Designing a minibinder against a Porphyromonas GntR-type domain

The site on this target, an HTH gntR-type domain-containing protein from Porphyromonas, poses a mixed chemical problem. Nonpolar side chains lie among a glutamate, an arginine and a glycine-containing turn with exposed backbone, so a binder has to cover greasy surface while accommodating polar groups. Every structure and outcome here is computed, and none is measured.

Target sequence: MNPIHPQSIFLQIADQIRDAILVGRYKPGEKIPSVREMAANLEVNPNTVVKAYEQLIAGGLIASQLGVGFFVCEGALERVLALRRNIFFKDIVPSIVKEMHLLHISEEDGTEAIQRSYRSWKEETTDNSKEQ

Starting binder, 77 residues: MPLRITLRADGTPEQRASLAVFLQARFEELREAGASPDEILETLAAELLEHARAREDGPTVTASRRDDNLTFRVRAR

The binder lays its first helix across the site. Its V21 sits against target V50, Y53, E54 and F70, flanked by A17 on target I57 and A25 on target V35. Binder I5, L7, L23, Q24 and F27 gather around the target's L66 and G67 turn. Hydrogen bonds join binder S18 to target E54 and binder Q24 to the target G67 backbone, while binder E32 forms a salt bridge with target R36. Each design makes substitutions in the best binder so far, called the reference.

1. E14->M with A17->N leaves predicted binding about the same, and the reference stands. Neither side chain at position 14 holds a lasting contact, and asparagine rests on target I57 as alanine does. Binder E28 picks up target S34 while binder V21 loses target Y53, apparently an even trade.

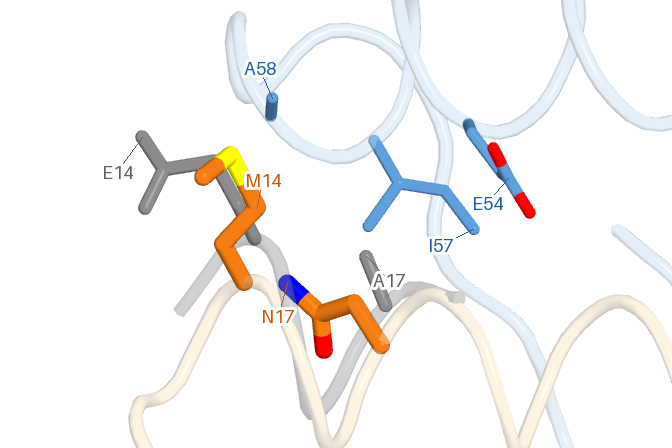
A17->N and E14->M near target E54, I57 and A58, with old side chains gray, new ones orange and target residues blue. Each close-up shows one of several predicted models, with close polar atoms joined by dashes; the discussion ignores those that don't recur across predictions.

2. L7->I with A17->V is predicted to impair binding. In the reference these positions touch target L66 and I57, respectively, but the new design cannot be placed reliably. A beta-branched valine may fit poorly at helical position 17, though the strand substitution could equally be responsible.

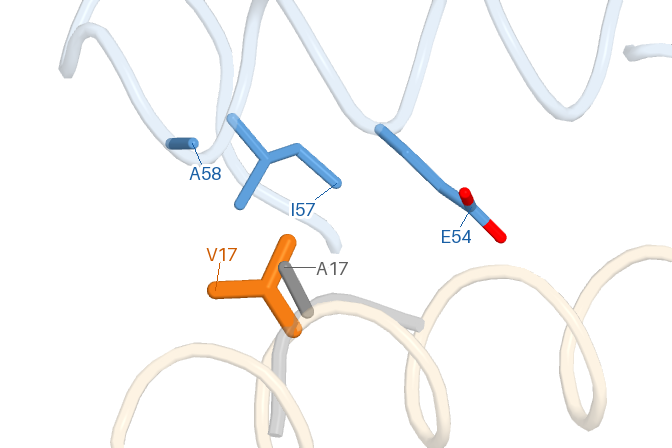
A17->V, overlaid on the reference pose, beside target E54, I57 and A58.

3. A17->N with E28->Y gives a design that is less likely to bind, by the model, and its position on the target is uncertain. Binder E28 only grazes target S34, V35 and G69, where an aromatic ring may lack room. Since N17 is tolerated in design 1, suspicion falls on the tyrosine, although it is not tested alone.

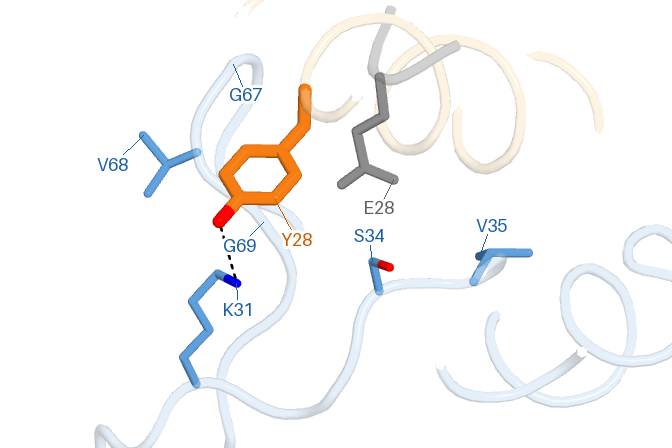
E28->Y with target K31, S34, V35, G67, V68 and G69.

4. P13->V with A25->V is predicted to boost binding greatly, and this design becomes the reference. V13 reaches target A58, where proline has no stable contact, and V25 presents a larger nonpolar surface to target V35. Binder A17 adds target E54 and A58, while Q24 gives up packing against target L66 and G69. Better hydrophobic coverage on either side of binder V21 is a plausible reason, but the credit belongs to the pair.

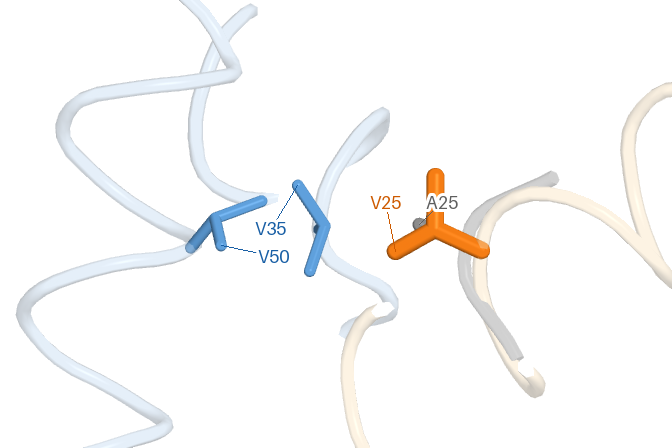
A25->V beside target V35 and V50.

5. L23->V, Q24->E and V25->E together are predicted to diminish binding sharply. V23 still touches target L66, E24 hydrogen-bonds to the backbone of target G67 and G69, and E25 to that of target V35. The contacts look generous, but drawing two carboxylates out of water onto a largely nonpolar surface probably costs more than those bonds repay.

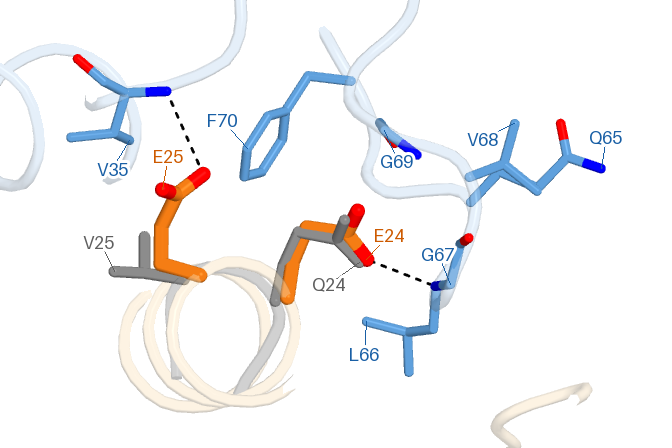
Q24->E and V25->E with target V35 and the stretch from Q65 to F70.

6. With Q24->R and E29->W, the design is far less likely to bind, by the model. In the reference, Q24 bonds to the target G67 backbone and lies against target F70, while E29 brushes target R36. Both replacements are bulkier and may crowd the site, but no dependable arrangement emerges to show whether they do.

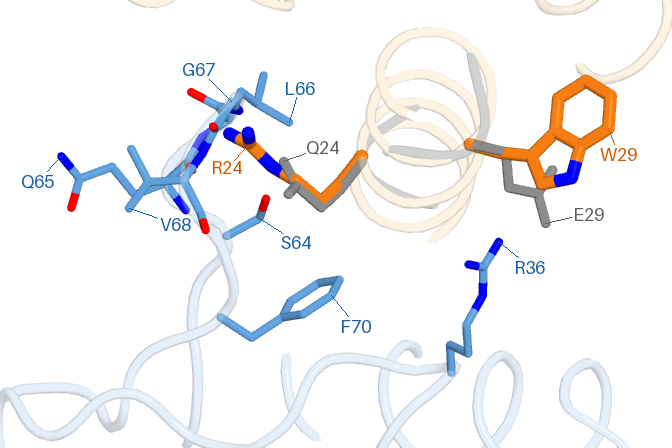
Q24->R and E29->W, overlaid on the reference pose, near target R36, L66, G67 and F70.

7. L7->I, V25->A and E29->A are predicted to impair binding severely. Position 25 loses target V35, and the light contacts of positions 7 and 29 with target L66 and R36 vanish. New contacts from binder Q24 and F27 to the target turn do not appear to compensate. Together with design 4, this suggests that valine's extra reach at 25 matters, though neither design isolates it.

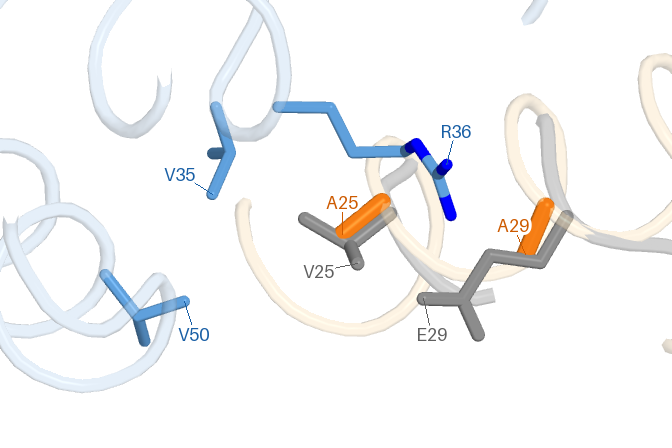
V25->A and E29->A with target V35, R36 and V50.

8. The substitutions I5->E, L7->Y and E32->R make the design less likely to bind, by the model. E5 sets a charged side chain against nonpolar target L66, which binder positions 7 and 23 no longer hold. R32 replaces the salt bridge to target R36 with two neighbouring positive charges. Both the repulsion and the poorer cover of the leucine could contribute.

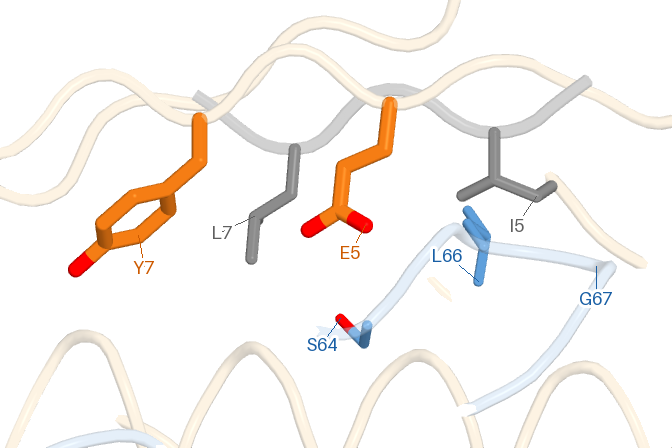
I5->E and L7->Y beside target S64, L66 and G67.

9. E14->K with L23->R is predicted to diminish binding greatly. R23 keeps contact with target L66 and adds a hydrogen bond to target S64, while K14 loses a faint contact with target A58. The bond from binder S18 to target E54 also disappears. That loss, or the cost of putting a charge beside the leucine, may outweigh the new bond.

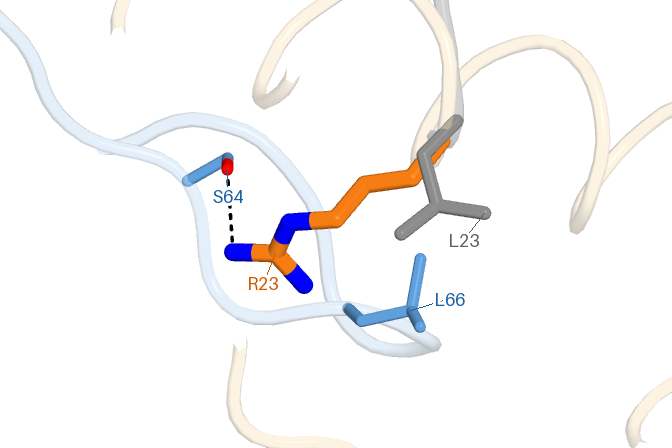
L23->R with target S64 and L66.

10. A17->H with S18->N leaves the design much less likely to bind, by the model. Alanine nestles against target E54, I57 and A58, whereas histidine keeps only I57, and N18 touches target E54 without serine's hydrogen bond. Binder V13 also loses target A58, and V21 loses target V50 and Y53. Such widespread losses suggest that the larger side chains prop the helix away from the surface.

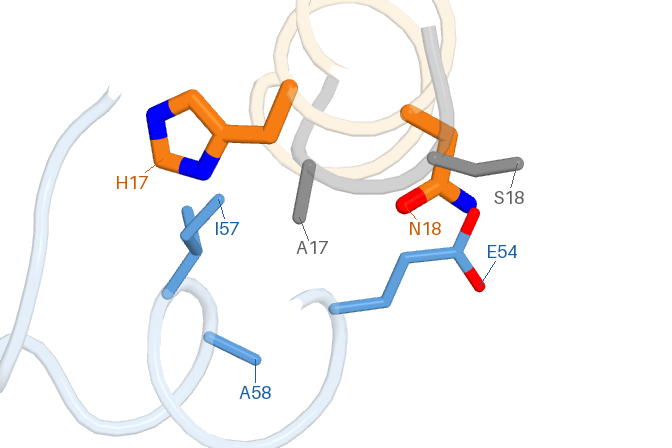
A17->H and S18->N near target E54, I57 and A58.

11. V21->G with Q24->M is predicted to impair binding severely, and the model finds no convincing placement. Glycine removes the side chain that fills the patch of target V50, Y53, E54 and F70, and it tends to loosen helices. Methionine lacks the amide that bonds to target G67. The emptied central patch is an attractive explanation, but the two effects are not separated.

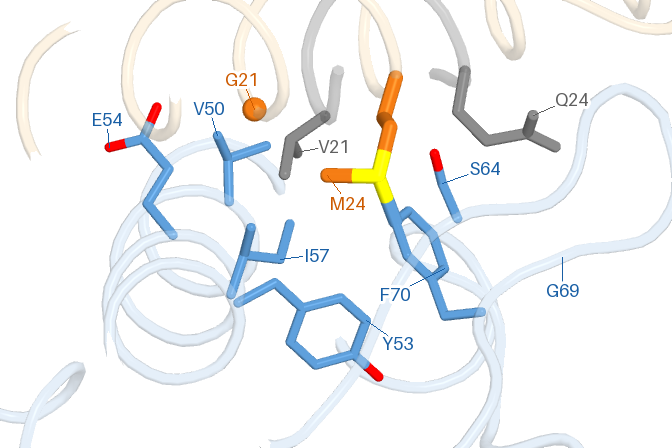
Q24->M and V21->G with target V50, Y53, E54, G69 and F70.

12. E14->K, L23->I and E29->R are predicted to diminish binding. K14 still skims target A58 and I23 still meets target L66, so the contacts explain little. Position 29 loses its marginal contact with target R36, and replacing two acids with bases may make the approach to that arginine less favorable.

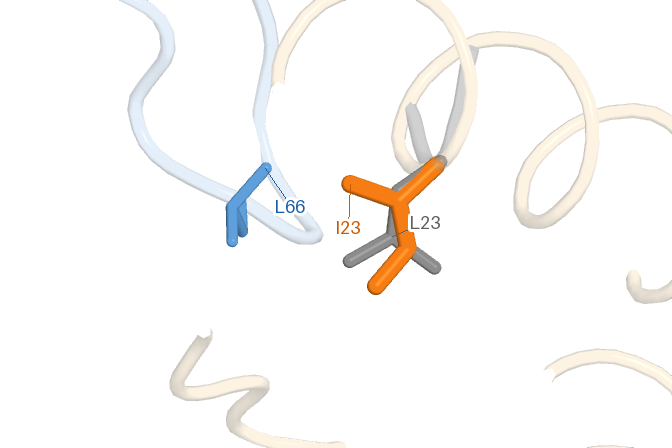
L23->I beside target L66.

13. With V13->D and V21->L, the design is less likely to bind, by the model. Aspartate lets go of target A58. Leucine keeps target E54 and F70 but exchanges V50 and Y53 for I57, and binder A17 loses its packing, although Q24 gains target L66 and V25 gains target V50. The longer side chain may reseat the helix just as its end loses a nonpolar anchor.

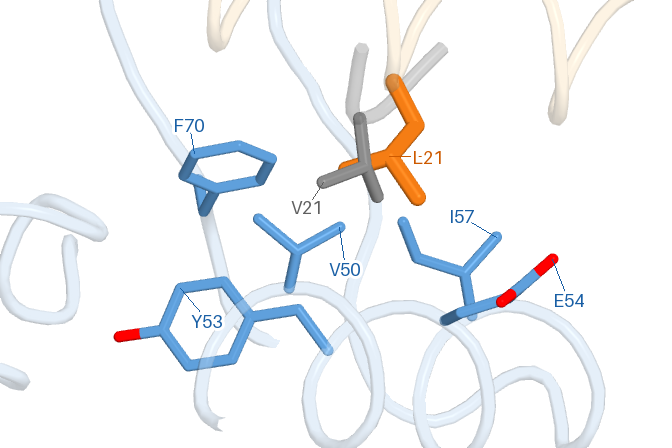
V21->L among target V50, Y53, E54, I57 and F70.

14. A20->V, E29->D and R53->K are predicted to improve binding, and all three pass into the new reference. D29 forms a salt bridge with target R36, taking over from binder E32. V20 lightly touches target I57 as well as S64 and L66, while binder position 53, on the second helix, stays out of the interface. A better placed charge pair or a little more nonpolar cover could account for the gain.

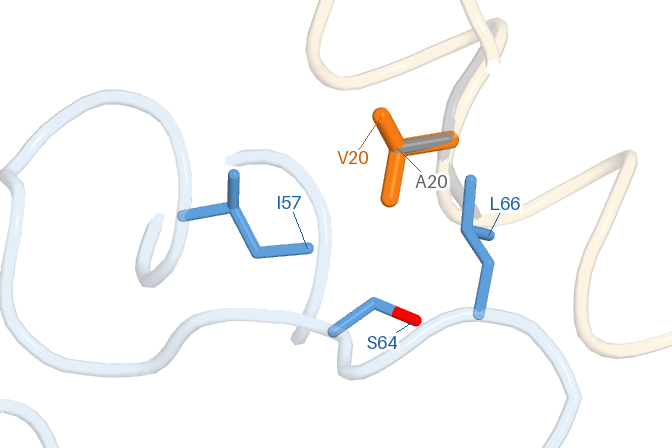
A20->V with target I57, S64 and L66.

15. S18->I, E28->N and D29->Y are predicted to diminish binding sharply. They remove the hydroxyl that bonds to target E54, the carboxylate that pairs with target R36, and an acid on the fringe of target S34, V68 and G69. Losing polar anchors at both ends of the site is a reasonable explanation, though the modelled complex is too uncertain to interpret.

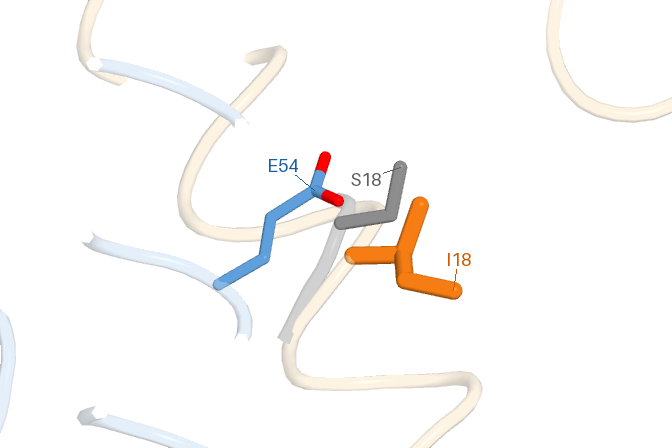
S18->I beside target E54.

16. L23->Y with Q24->I makes the design far less likely to bind, by the model, with no trustworthy binding geometry. The reference uses these positions to hold target L66, G67 and F70. A broad ring next to a beta-branched side chain may fit that turn badly, and isoleucine cannot supply glutamine's side-chain hydrogen bond.

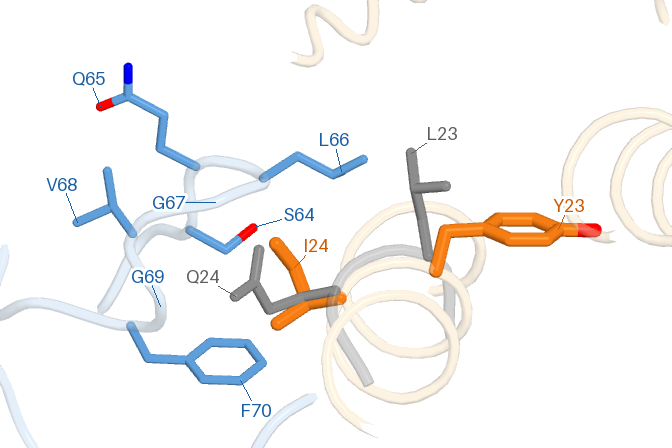
Q24->I and L23->Y along target S64 to F70.

17. I5->M, A17->R and Q24->A are predicted to impair binding greatly. M5 stays on target L66, and A24 keeps target F70 but loses the bond to G67. R17 retains alanine's neighbours and bonds to the target E54 backbone. However, binder V13 parts from target A58, S18 loses its bond to target E54, and V21 leaves target Y53. The resemblance to design 10 suggests that bulk at 17 displaces the helix.

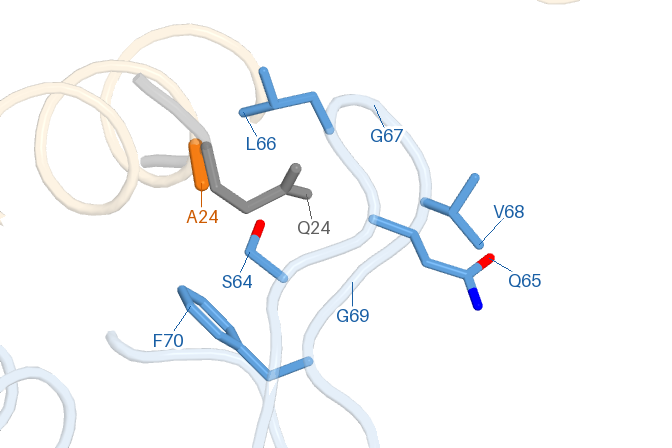
Q24->A with target residues S64 to F70.

18. I5->V, Q24->A and E42->R leave the design about as likely to bind, by the model, so the reference is kept. V5 holds target L66, position 42 stays off the target, and binder E32 regains its salt bridge with target R36. A24 again keeps target F70 without bonding to G67. That bond therefore looks dispensable here, unless the other changes offset its loss, which makes R17 the likelier cause in design 17.

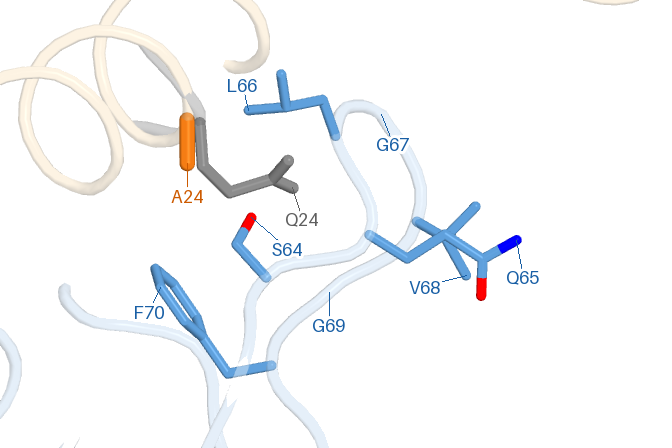
Q24->A beside target L66, G67, F70 and their neighbours.

The best overall is design 14, which carries P13->V, A20->V, A25->V, E29->D and R53->K. It is far more likely to bind than the starting design, by the model, and its interface is predicted with confidence.

Final sequence: MPLRITLRADGTVEQRASLVVFLQVRFEDLREAGASPDEILETLAAELLEHAKAREDGPTVTASRRDDNLTFRVRAR

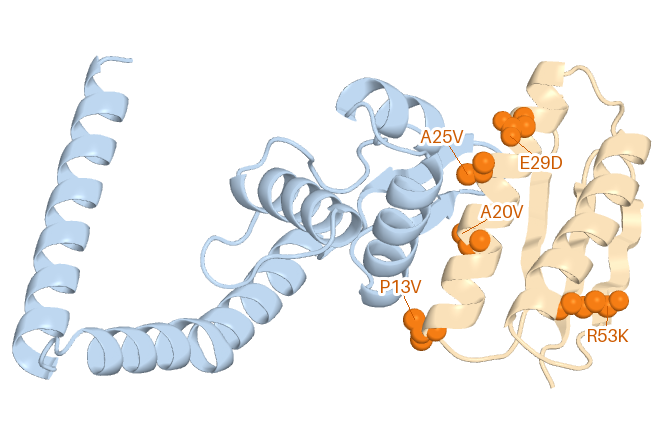
The whole final complex, with the target pale blue, the binder pale orange and side chains that differ from the start as orange spheres.

For this target, the predictions favor a helix that lies close to the surface and presents compact nonpolar side chains. Binder V21 occupies the central patch of target V50, Y53, E54 and F70, with V13 on target A58, V25 on target V35 and a small A17 against target I57. Nonpolar binder residues at 5 and 23 cover target L66, while F27 and a hydrogen bond from R31 engage target G67. Binder position 24 suits glutamine and can accept alanine. The favored polar partners are binder S18 for target E54 and an acid, D29 in the best design, for target R36.

Because the substitutions come in groups, the cautions are inferences. The predictions argue against histidine or arginine at binder position 17, glycine or leucine at 21, charges at 5, 13, 23, 24 or 25, and basic residues facing target R36. They favor preserving the close nonpolar fit over adding hydrogen bonds at its expense.